# Nanobody variants against a stress-response A/B barrel protein

The target is a stress-response A/B barrel domain-containing protein from Pezizomycotina.

Target sequence: MAANTVVHIVLLQFTEGTASDAVKPLCDAFIKLKDTCIHPETQKPYILSIKGGFDNSIEDLQHGYTHAFVLEFATTWDRDYYVEKDPAHQVFKGALKAGGLANVTVVDFTDGVY

Starting nanobody, numbered sequentially along the chain: EVQLVESGGGLVQPGGSLTLSCAASGSLSNFVIIAWYRQAPGKKRELVAGIIGGSFIFYMDSVKGRFTISRDNAKNSVYLQMNSLRAEDTAVYYCAALELRNGRVTLYWGQGTLVTVSS

In silico complex, binder last:
């Protein structure tokens, strides 16, 4: 089969009362990481896609999370670099903490591996 | 190829103020992230404040309300206004920037400027 991507799912919970005009710029900054996260060896963007938004689920199973983002990487190496070393990601994490992030949950998988 | 040079550090008493400057040798228009870091003796370097995407400004909790980051594109400079300084703010302060140009991202660091808060 063709090579399968690594999917990185991030659930964000912002503190109750956080203004929506404070959250929107953080969401925009997250999407911008697709352009600013550059692999040091290839010198090219390595995040294949980022999608995200405000929760609109209807089953009442979100457990307090307000936003979700889904990233795709071609390899576990790219995902590991993003998580551990990418300087744009590191500054973004600081901005999230400063912006009222109350909780975060991350689940990763390789597409098709159960 | 871009150089960042910090200035404005010095000795100041608790409660005092200092303005740090970071002069860039090139245009700030390609900088997608600008940040100030500091490193106290025996500690690891820590993020203090930053600007993302030209418009989103944030401060870490230890300095929120006391420090202000800004930039002046005409002077190719970034500033950190530090008010109500405390002994624990003593550190070498570093300017850092990520430049996105022609699909490449480059991280630049300045040499640092020492801030000492002491009575």
């Amino acid at each position: 089969m063709a090579a399968n991507t690594v999917v990185h799912i991030v659930l964000l919970q912002f503190t109750e009362g956080t203004a929506s005009d404070a959250v929107k710029p953080l969401c925009d900054a997250f999407i911008k990481l697709k352009d600013t996260c550059i692999h040091p060896e290839t010198q090219k963007p390595y995040i294949l896609s980022i999608k995200g938004g405000f929760d609109n689920s209807i089953e009442d199973l979100q457990h307090g999370y307000t936003h979700a983002f889904v990233l795709e990487f071609a390899t576990t190496w790219d995902r590991d670099y993003y998580v551990e070393k990418d300087p744009a990601h590191q500054v973004f994490k600081g901005a999230l903490k400063a912006g009222g992030l109350a909780n975060v949950t991350v689940v990763d998988f390789t597409d098709g591996v159960y | 190829e871009v150089q960042l040079v910090e200035s404005g550090g010095g000795l100041v008493q608790p409660g005092g103020s200092l303005t740090l400057s970071c002069a860039a040798s090139g245009s700030l228009s390609n900088f997608v992230i600008i940040a100030w870091y500091r490193q106290a003796p025996g500690k690891k370097r820590e993020l203090v404040a930053g600007i993302i995407g030209g418009s989103f400004i944030f401060y870490m909790d230890s300095v929120k309300g006391r420090f202000t980051i800004s930039r002046d594109n005409a002077k190719n400079s970034v500033y950190l206004q530090m008010n109500s300084l405390r002994a624990e703010d003593t550190a070498v302060y570093y300017c850092a920037a990520l430049e996105l140009r022609n699909g490449r991202v480059t991280l630049y660091w300045g040499q640092g400027t020492l801030v000492t808060v002491s009575s």

Every structure and binding outcome here is a computed prediction, and none has been measured.

## F56N/F58I

Does F56N/F58I reduce the binder's affinity for the target?

Yes, predicted affinity falls below that of the starting design, which remains the reference. In the binder's CDR2, Phe56 rests on target Pro25 and Leu26, while Phe58 covers target Val91, Gly94, Ala95 and Ala98. The candidate has no reliable bound arrangement. Losing both rings probably leaves these nonpolar patches poorly covered, though neither mutation is isolated.

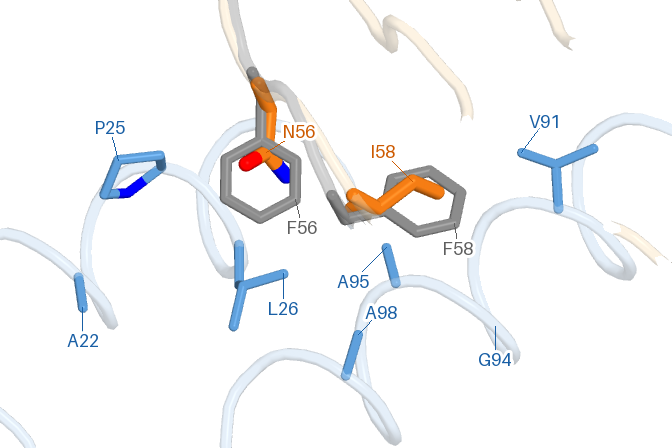
F56N/F58I laid onto the reference pose, with old side chains gray, new ones orange, and target Ala22, Pro25, Leu26, Val91, Gly94, Ala95 and Ala98 blue. Here and below, any dashes link polar atoms that lie close in one sampled model; the text goes by what most predictions agree on, which may be fewer bonds.

## Y59L/L98V/G103H

Judge the Y59L/L98V/G103H candidate: does binding to the target drop?

Yes, predicted binding drops, and the reference stands. Binder Leu98, in CDR3, lies against target Pro87 and Ala88, whereas binder Tyr59 and Gly103 only graze the surface. The shorter valine may not reach as far, but the candidate cannot be placed with confidence, and any of the mutations could be responsible.

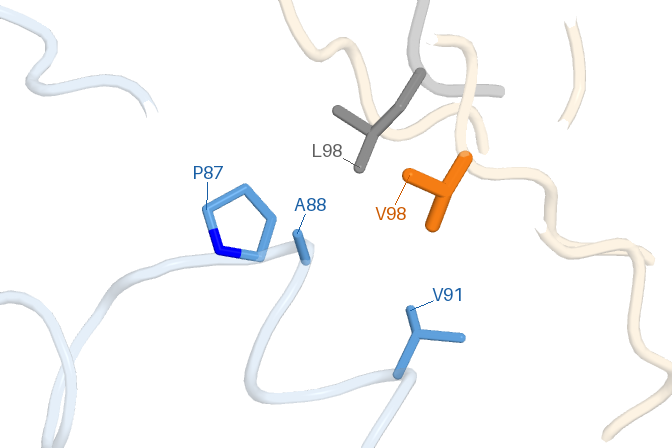
L98V beside target Pro87, Ala88 and Val91.

## F56R/G103W/V105F

In what direction, if any, would F56R/G103W/V105F move binding to the target?

Downward, by prediction, with no dependable pose. Binder Val105 sits against target Thr36 and Ile38, and binder Gly103 skims the target's Ile38, Gln43 and Pro45. Two large rings could crowd this area, while arginine at binder position 56 brings a charge to a nonpolar patch.

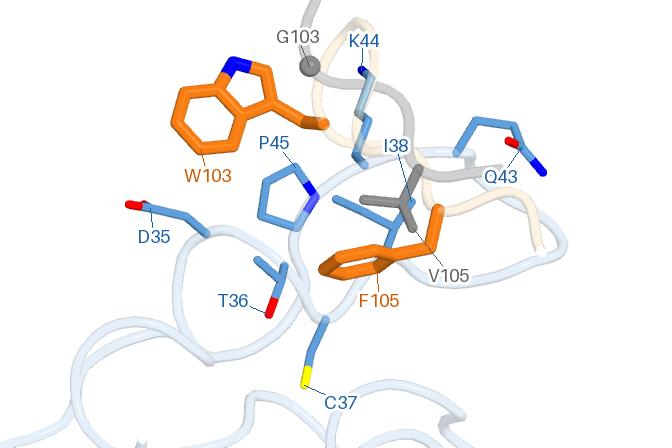
G103W/V105F overlaid on the reference pose near target Thr36, Ile38, Gln43 and Pro45.

## L98Y/L100N

Does L98Y/L100N leave the nanobody binding better or worse than the reference?

Worse, according to the prediction. The mutations replace binder Leu98, which meets target Pro87 and Ala88, and binder Leu100, which brushes target Asp35. Both replacements are more polar, and tyrosine may be too bulky, but their contacts remain unresolved.

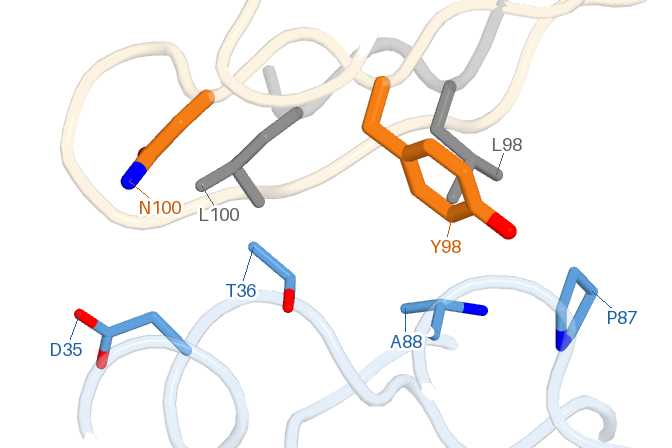
L98Y/L100N with target Asp35, Thr36, Pro87 and Ala88.

## I33V/F56Y/L98F

Assuming the I33V/F56Y/L98F candidate were built, would it beat the reference at binding?

Probably not; it is predicted to fall short and finds no convincing placement. Binder Ile33, in CDR1, touches target Ala88 and Val91, sharing Ala88 with binder Leu98. Shortening one and enlarging the other could spoil their joint fit. The effect of the hydroxyl added by F56Y cannot be separated from theirs.

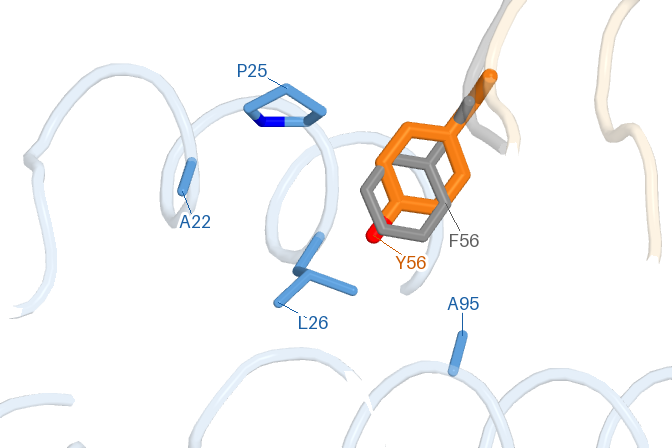
F56Y laid onto the reference pose by target Ala22, Pro25, Leu26 and Ala95.

## F56M/G103I/R104N

True or false: relative to the reference, F56M/G103I/R104N would favor binding?

False; it is expected to disfavor binding, and the pose is uncertain. Methionine replaces the flat ring on target Pro25 and Leu26 with a flexible chain. In CDR3, isoleucine restricts a backbone that glycine leaves free, and asparagine may be too short to keep binder Arg104's contact with target Gln43.

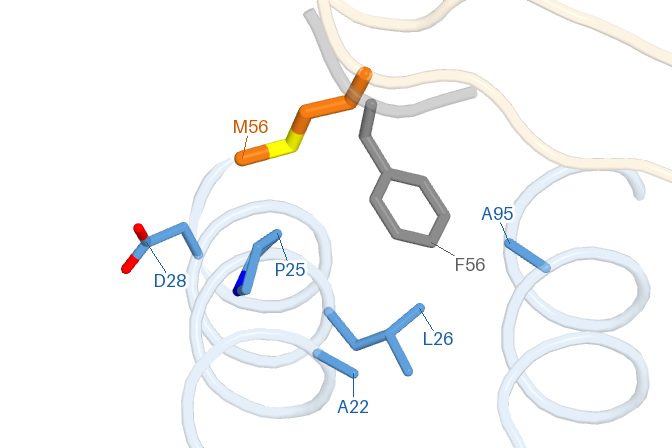
F56M on the reference pose, with target Ala22, Pro25, Leu26, Asp28 and Ala95.

## V32L/F56L/L98M

Does V32L/F56L/L98M reduce affinity for the target?

Yes, modelled affinity decreases. In the reference, binder Val32 touches target Thr36, binder Phe56 meets target Pro25 and Leu26, and binder Leu98 meets target Pro87 and Ala88. All the replacements are hydrophobic, yet no trustworthy complex emerges, which suggests that shape matters as well as nonpolar character.

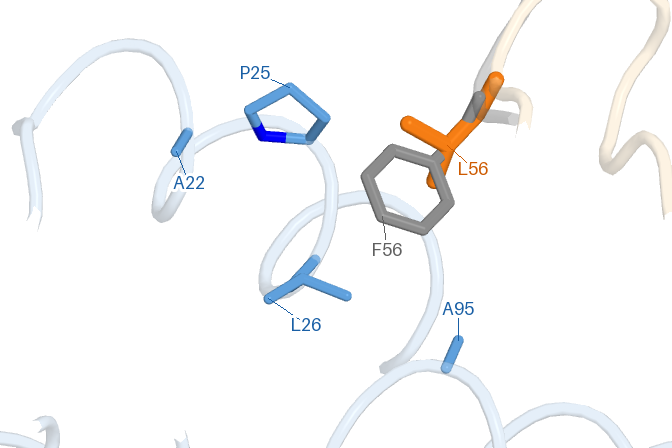
F56L overlaid on the reference pose near target Ala22, Pro25, Leu26 and Ala95.

## L28I/F56Y/L100Y

Judge L28I/F56Y/L100Y: does binding drop?

Yes, computed binding drops. Binder Leu28 has no consistent target contact, binder Leu100 only grazes target Asp35, and F56Y preserves the ring that meets target Pro25 and Leu26. The candidate's placement is unresolved, and the old contacts do not explain the loss.

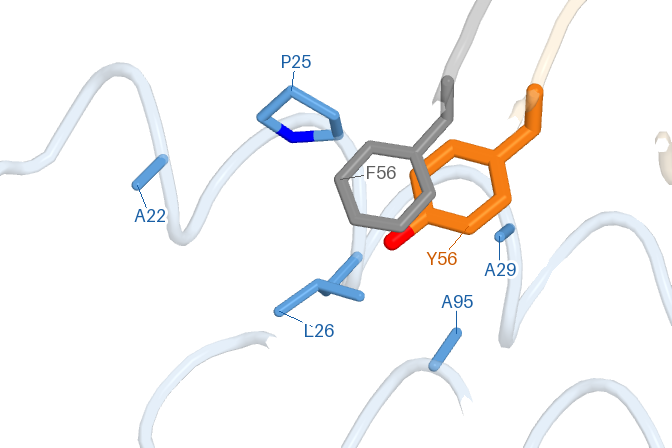
F56Y with target Ala22, Pro25, Leu26, Ala29 and Ala95.

## F56V/L107V

Which way, if any, would F56V/L107V move binding?

Downward in the prediction, with no clear bound position. Both binder side chains shrink: Phe56, which lies on target Pro25 and Leu26, and Leu107, which scarcely reaches target Pro87. Valine plausibly leaves a gap at one or both sites.

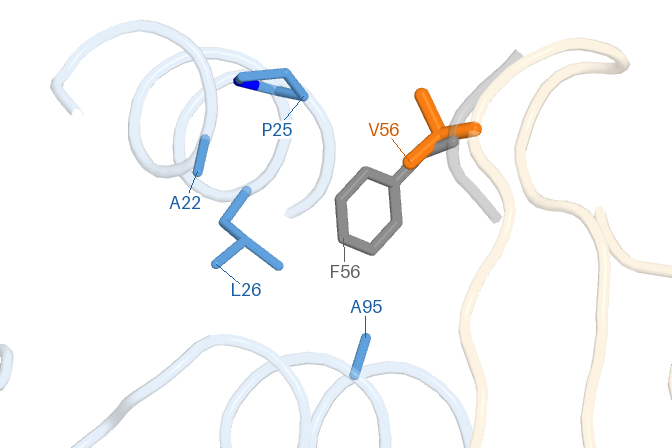
F56V laid onto the reference pose beside target Ala22, Pro25, Leu26 and Ala95.

## R104H

Does R104H leave binding better or worse than in the reference?

Worse, as modelled, and here a single mutation is responsible. Binder Arg104 lies along target Gln43, while the histidine candidate has no reliable pose. Arginine's long, flexible, charged side chain may suit this polar neighbor better than a short ring does.

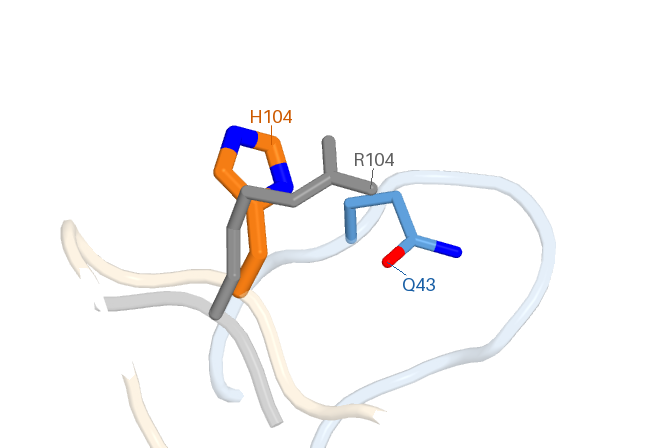
R104H on the reference pose next to target Gln43.

## F58M

If the F58M candidate were built, would it bind better than the reference?

Probably not; it is expected to fall short, and its position on the target is uncertain. Binder Phe58 spans target Val91, Gly94, Ala95 and Ala98. Such small residues leave a shallow helix face, which a broad ring probably covers better than methionine's narrow chain.

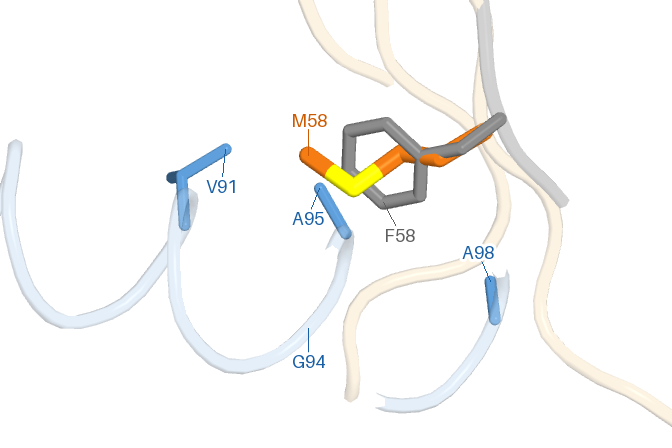
F58M overlaid on the reference pose with target Val91, Gly94, Ala95 and Ala98.

## I52D/G103A

True or false: I52D/G103A would favor binding relative to the reference?

False; predicted binding weakens, with no well-defined complex. Binder Ile52 makes a hydrophobic contact with target Val91, and burying aspartate's charge there would probably be costly. The methyl group added by G103A could also disturb CDR3, so the cause is not isolated.

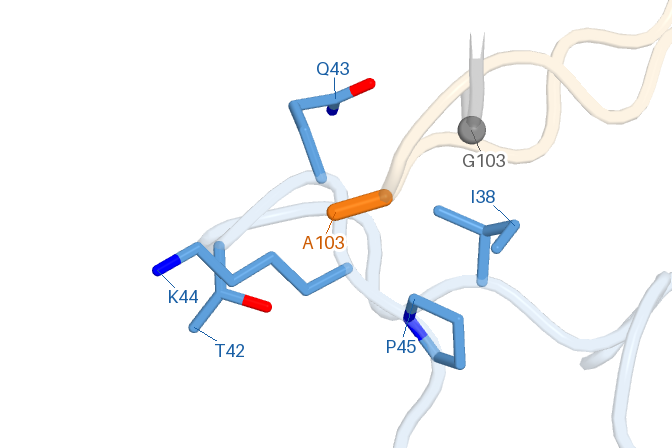
G103A on the reference pose near target Ile38, Thr42, Gln43, Lys44 and Pro45.

## F56V/L98P/R104Q

Does F56V/L98P/R104Q lower the binder's affinity?

Yes, computed affinity decreases, and the candidate cannot be placed reliably. It alters the binder residues facing target Pro25 and Leu26, Pro87 and Ala88, and Gln43 all at once. Proline also removes a backbone hydrogen-bond donor and may distort the base of CDR3.

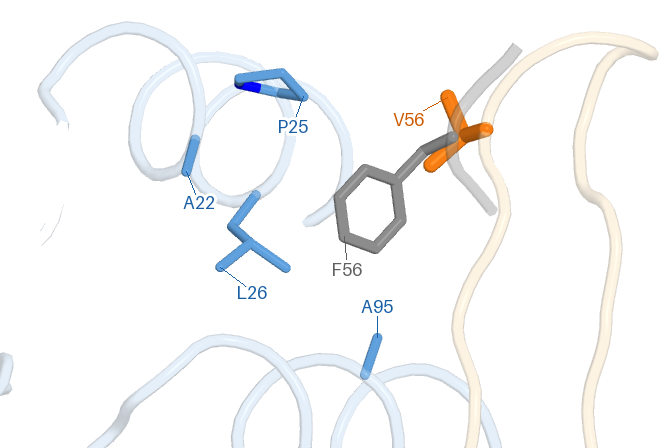
F56V overlaid on the reference pose by target Ala22, Pro25, Leu26 and Ala95.

## F58T

Judge the F58T candidate: does binding drop?

Yes, it is predicted to drop, so the starting design is still the reference. No dependable pose emerges. Small, polar threonine probably cannot cover the target stretch from Val91 to Ala98 as binder Phe58 does. Together with F58M, this points to the value of the ring itself.

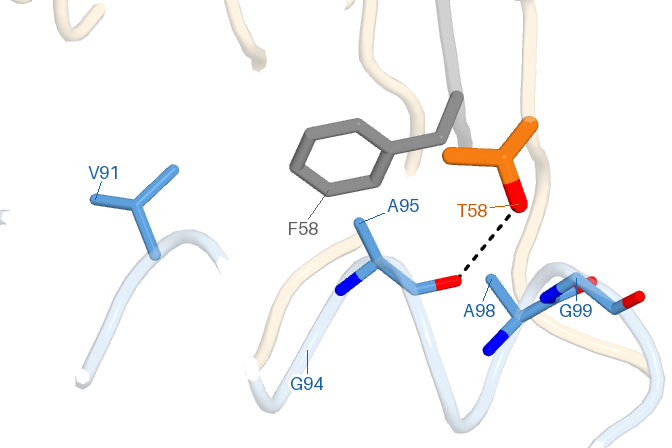
F58T with target Val91, Gly94, Ala95, Ala98 and Gly99.

## V105A/L107F

In what direction, if any, would V105A/L107F move binding?

Upward, by a large predicted margin, and this candidate becomes the reference. Binder Ala105 keeps valine's contacts with target Thr36 and Ile38 using less bulk. Binder Phe107 presses against target Pro87, which leucine only grazes.

Other binder residues adjust: Leu98 gives up target Pro87 and gains Thr36, Ile52 gains target Ala95, and Phe56 gains target Ala22. Less bulk at one CDR3 position and more at another may let the whole binder sit more snugly, though neither mutation can be credited alone.

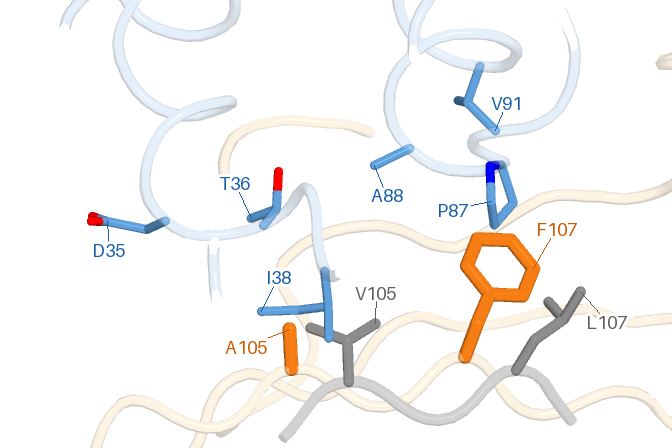
V105A/L107F with target Asp35, Thr36, Ile38, Pro87, Ala88 and Val91.

## V32Y

Does V32Y leave the nanobody binding better or worse than the new reference?

Better, by prediction, and it is carried forward with V105A/L107F. In that reference, binder Val32 makes only glancing contact with target Thr36. Tyrosine lies against both Thr36 and Lys32 of the target, while binder Ile52 shifts from target Ala95 to Val91. The longer side chain likely fills open space, and a ring with a polar tip suits partly polar neighbors such as threonine and lysine.

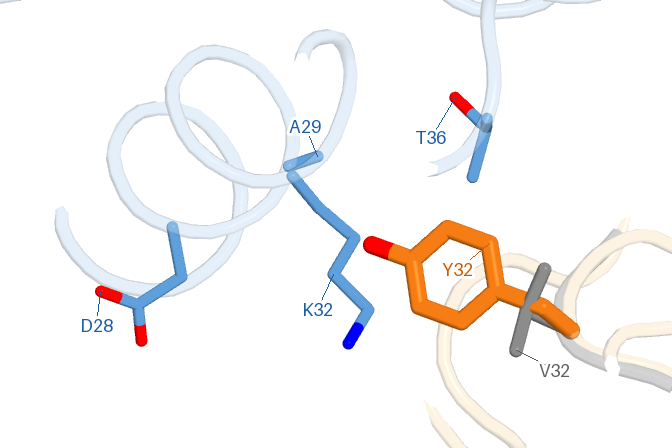
V32Y beside target Asp28, Ala29, Lys32 and Thr36.

## G53A/F56Y/R101V

Assuming the G53A/F56Y/R101V candidate were built, would it beat the reference at binding?

Most likely, yes; predicted binding improves, and all three mutations are kept. Binder Tyr56 meets target Ala22, Pro25 and Leu26 just as phenylalanine does, and binder positions 53 and 101 have no consistent target contact before or after. The contacts therefore do not explain the gain. F56Y also appears in two candidates that fare worse, with other partners and in the starting background, so its own effect is unknown.

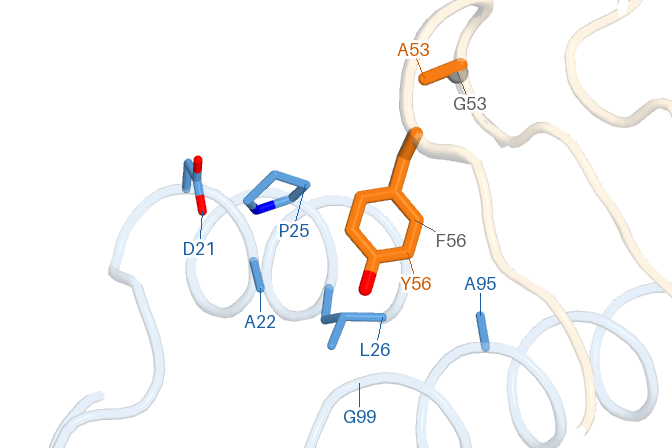
G53A/F56Y with target Asp21, Ala22, Pro25, Leu26, Ala95 and Gly99.

## V32Y/G53A/F56Y/R101V/V105A/L107F

Which candidate is best overall?

The one carrying these six mutations, which is predicted to bind far better than the start and has a confidently modelled interface.

Final sequence: EVQLVESGGGLVQPGGSLTLSCAASGSLSNFYIIAWYRQAPGKKRELVAGIIAGSYIFYMDSVKGRFTISRDNAKNSVYLQMNSLRAEDTAVYYCAALELVNGRATFYWGQGTLVTVSS

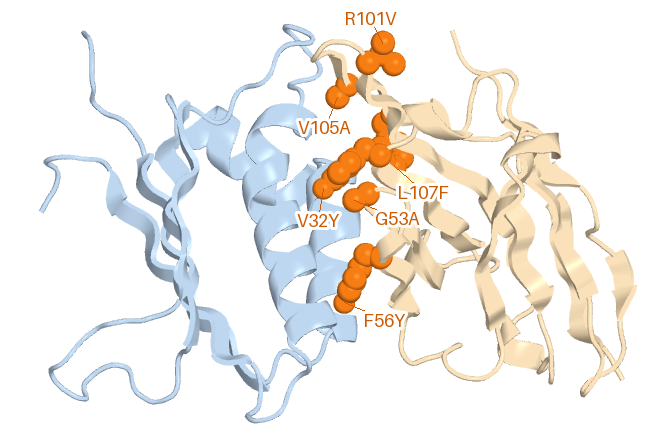
The whole final complex, with the target pale blue, the binder pale orange and the side chains that differ from the start as orange spheres.

What does this target want from a binder?

The predictions favor close, largely nonpolar packing against its helices. Binder Phe58 covers the target face from Val91 to Ala98, and its ring has the most direct support from single mutations. Around it, binder Ile33 and Ile52 meet target Val91, and framework Met60 meets target Gly94. Every retained design also has an aromatic ring at binder position 56, over target Pro25 and Leu26.

In CDR3, the predictions favor a small Ala105 against target Thr36 and Ile38, paired with an aromatic Phe107 against target Pro87 and Val91. Binder Leu98 and Tyr32 converge on target Thr36, with the tyrosine also reaching target Lys32.

They disfavor methionine or threonine at binder position 58 and histidine in place of Arg104. With less certainty, since these mutations occur only in combinations, they also argue against a nonaromatic residue at binder position 56, a negative charge at 52, replacing Leu98, and added bulk at 103 or 105.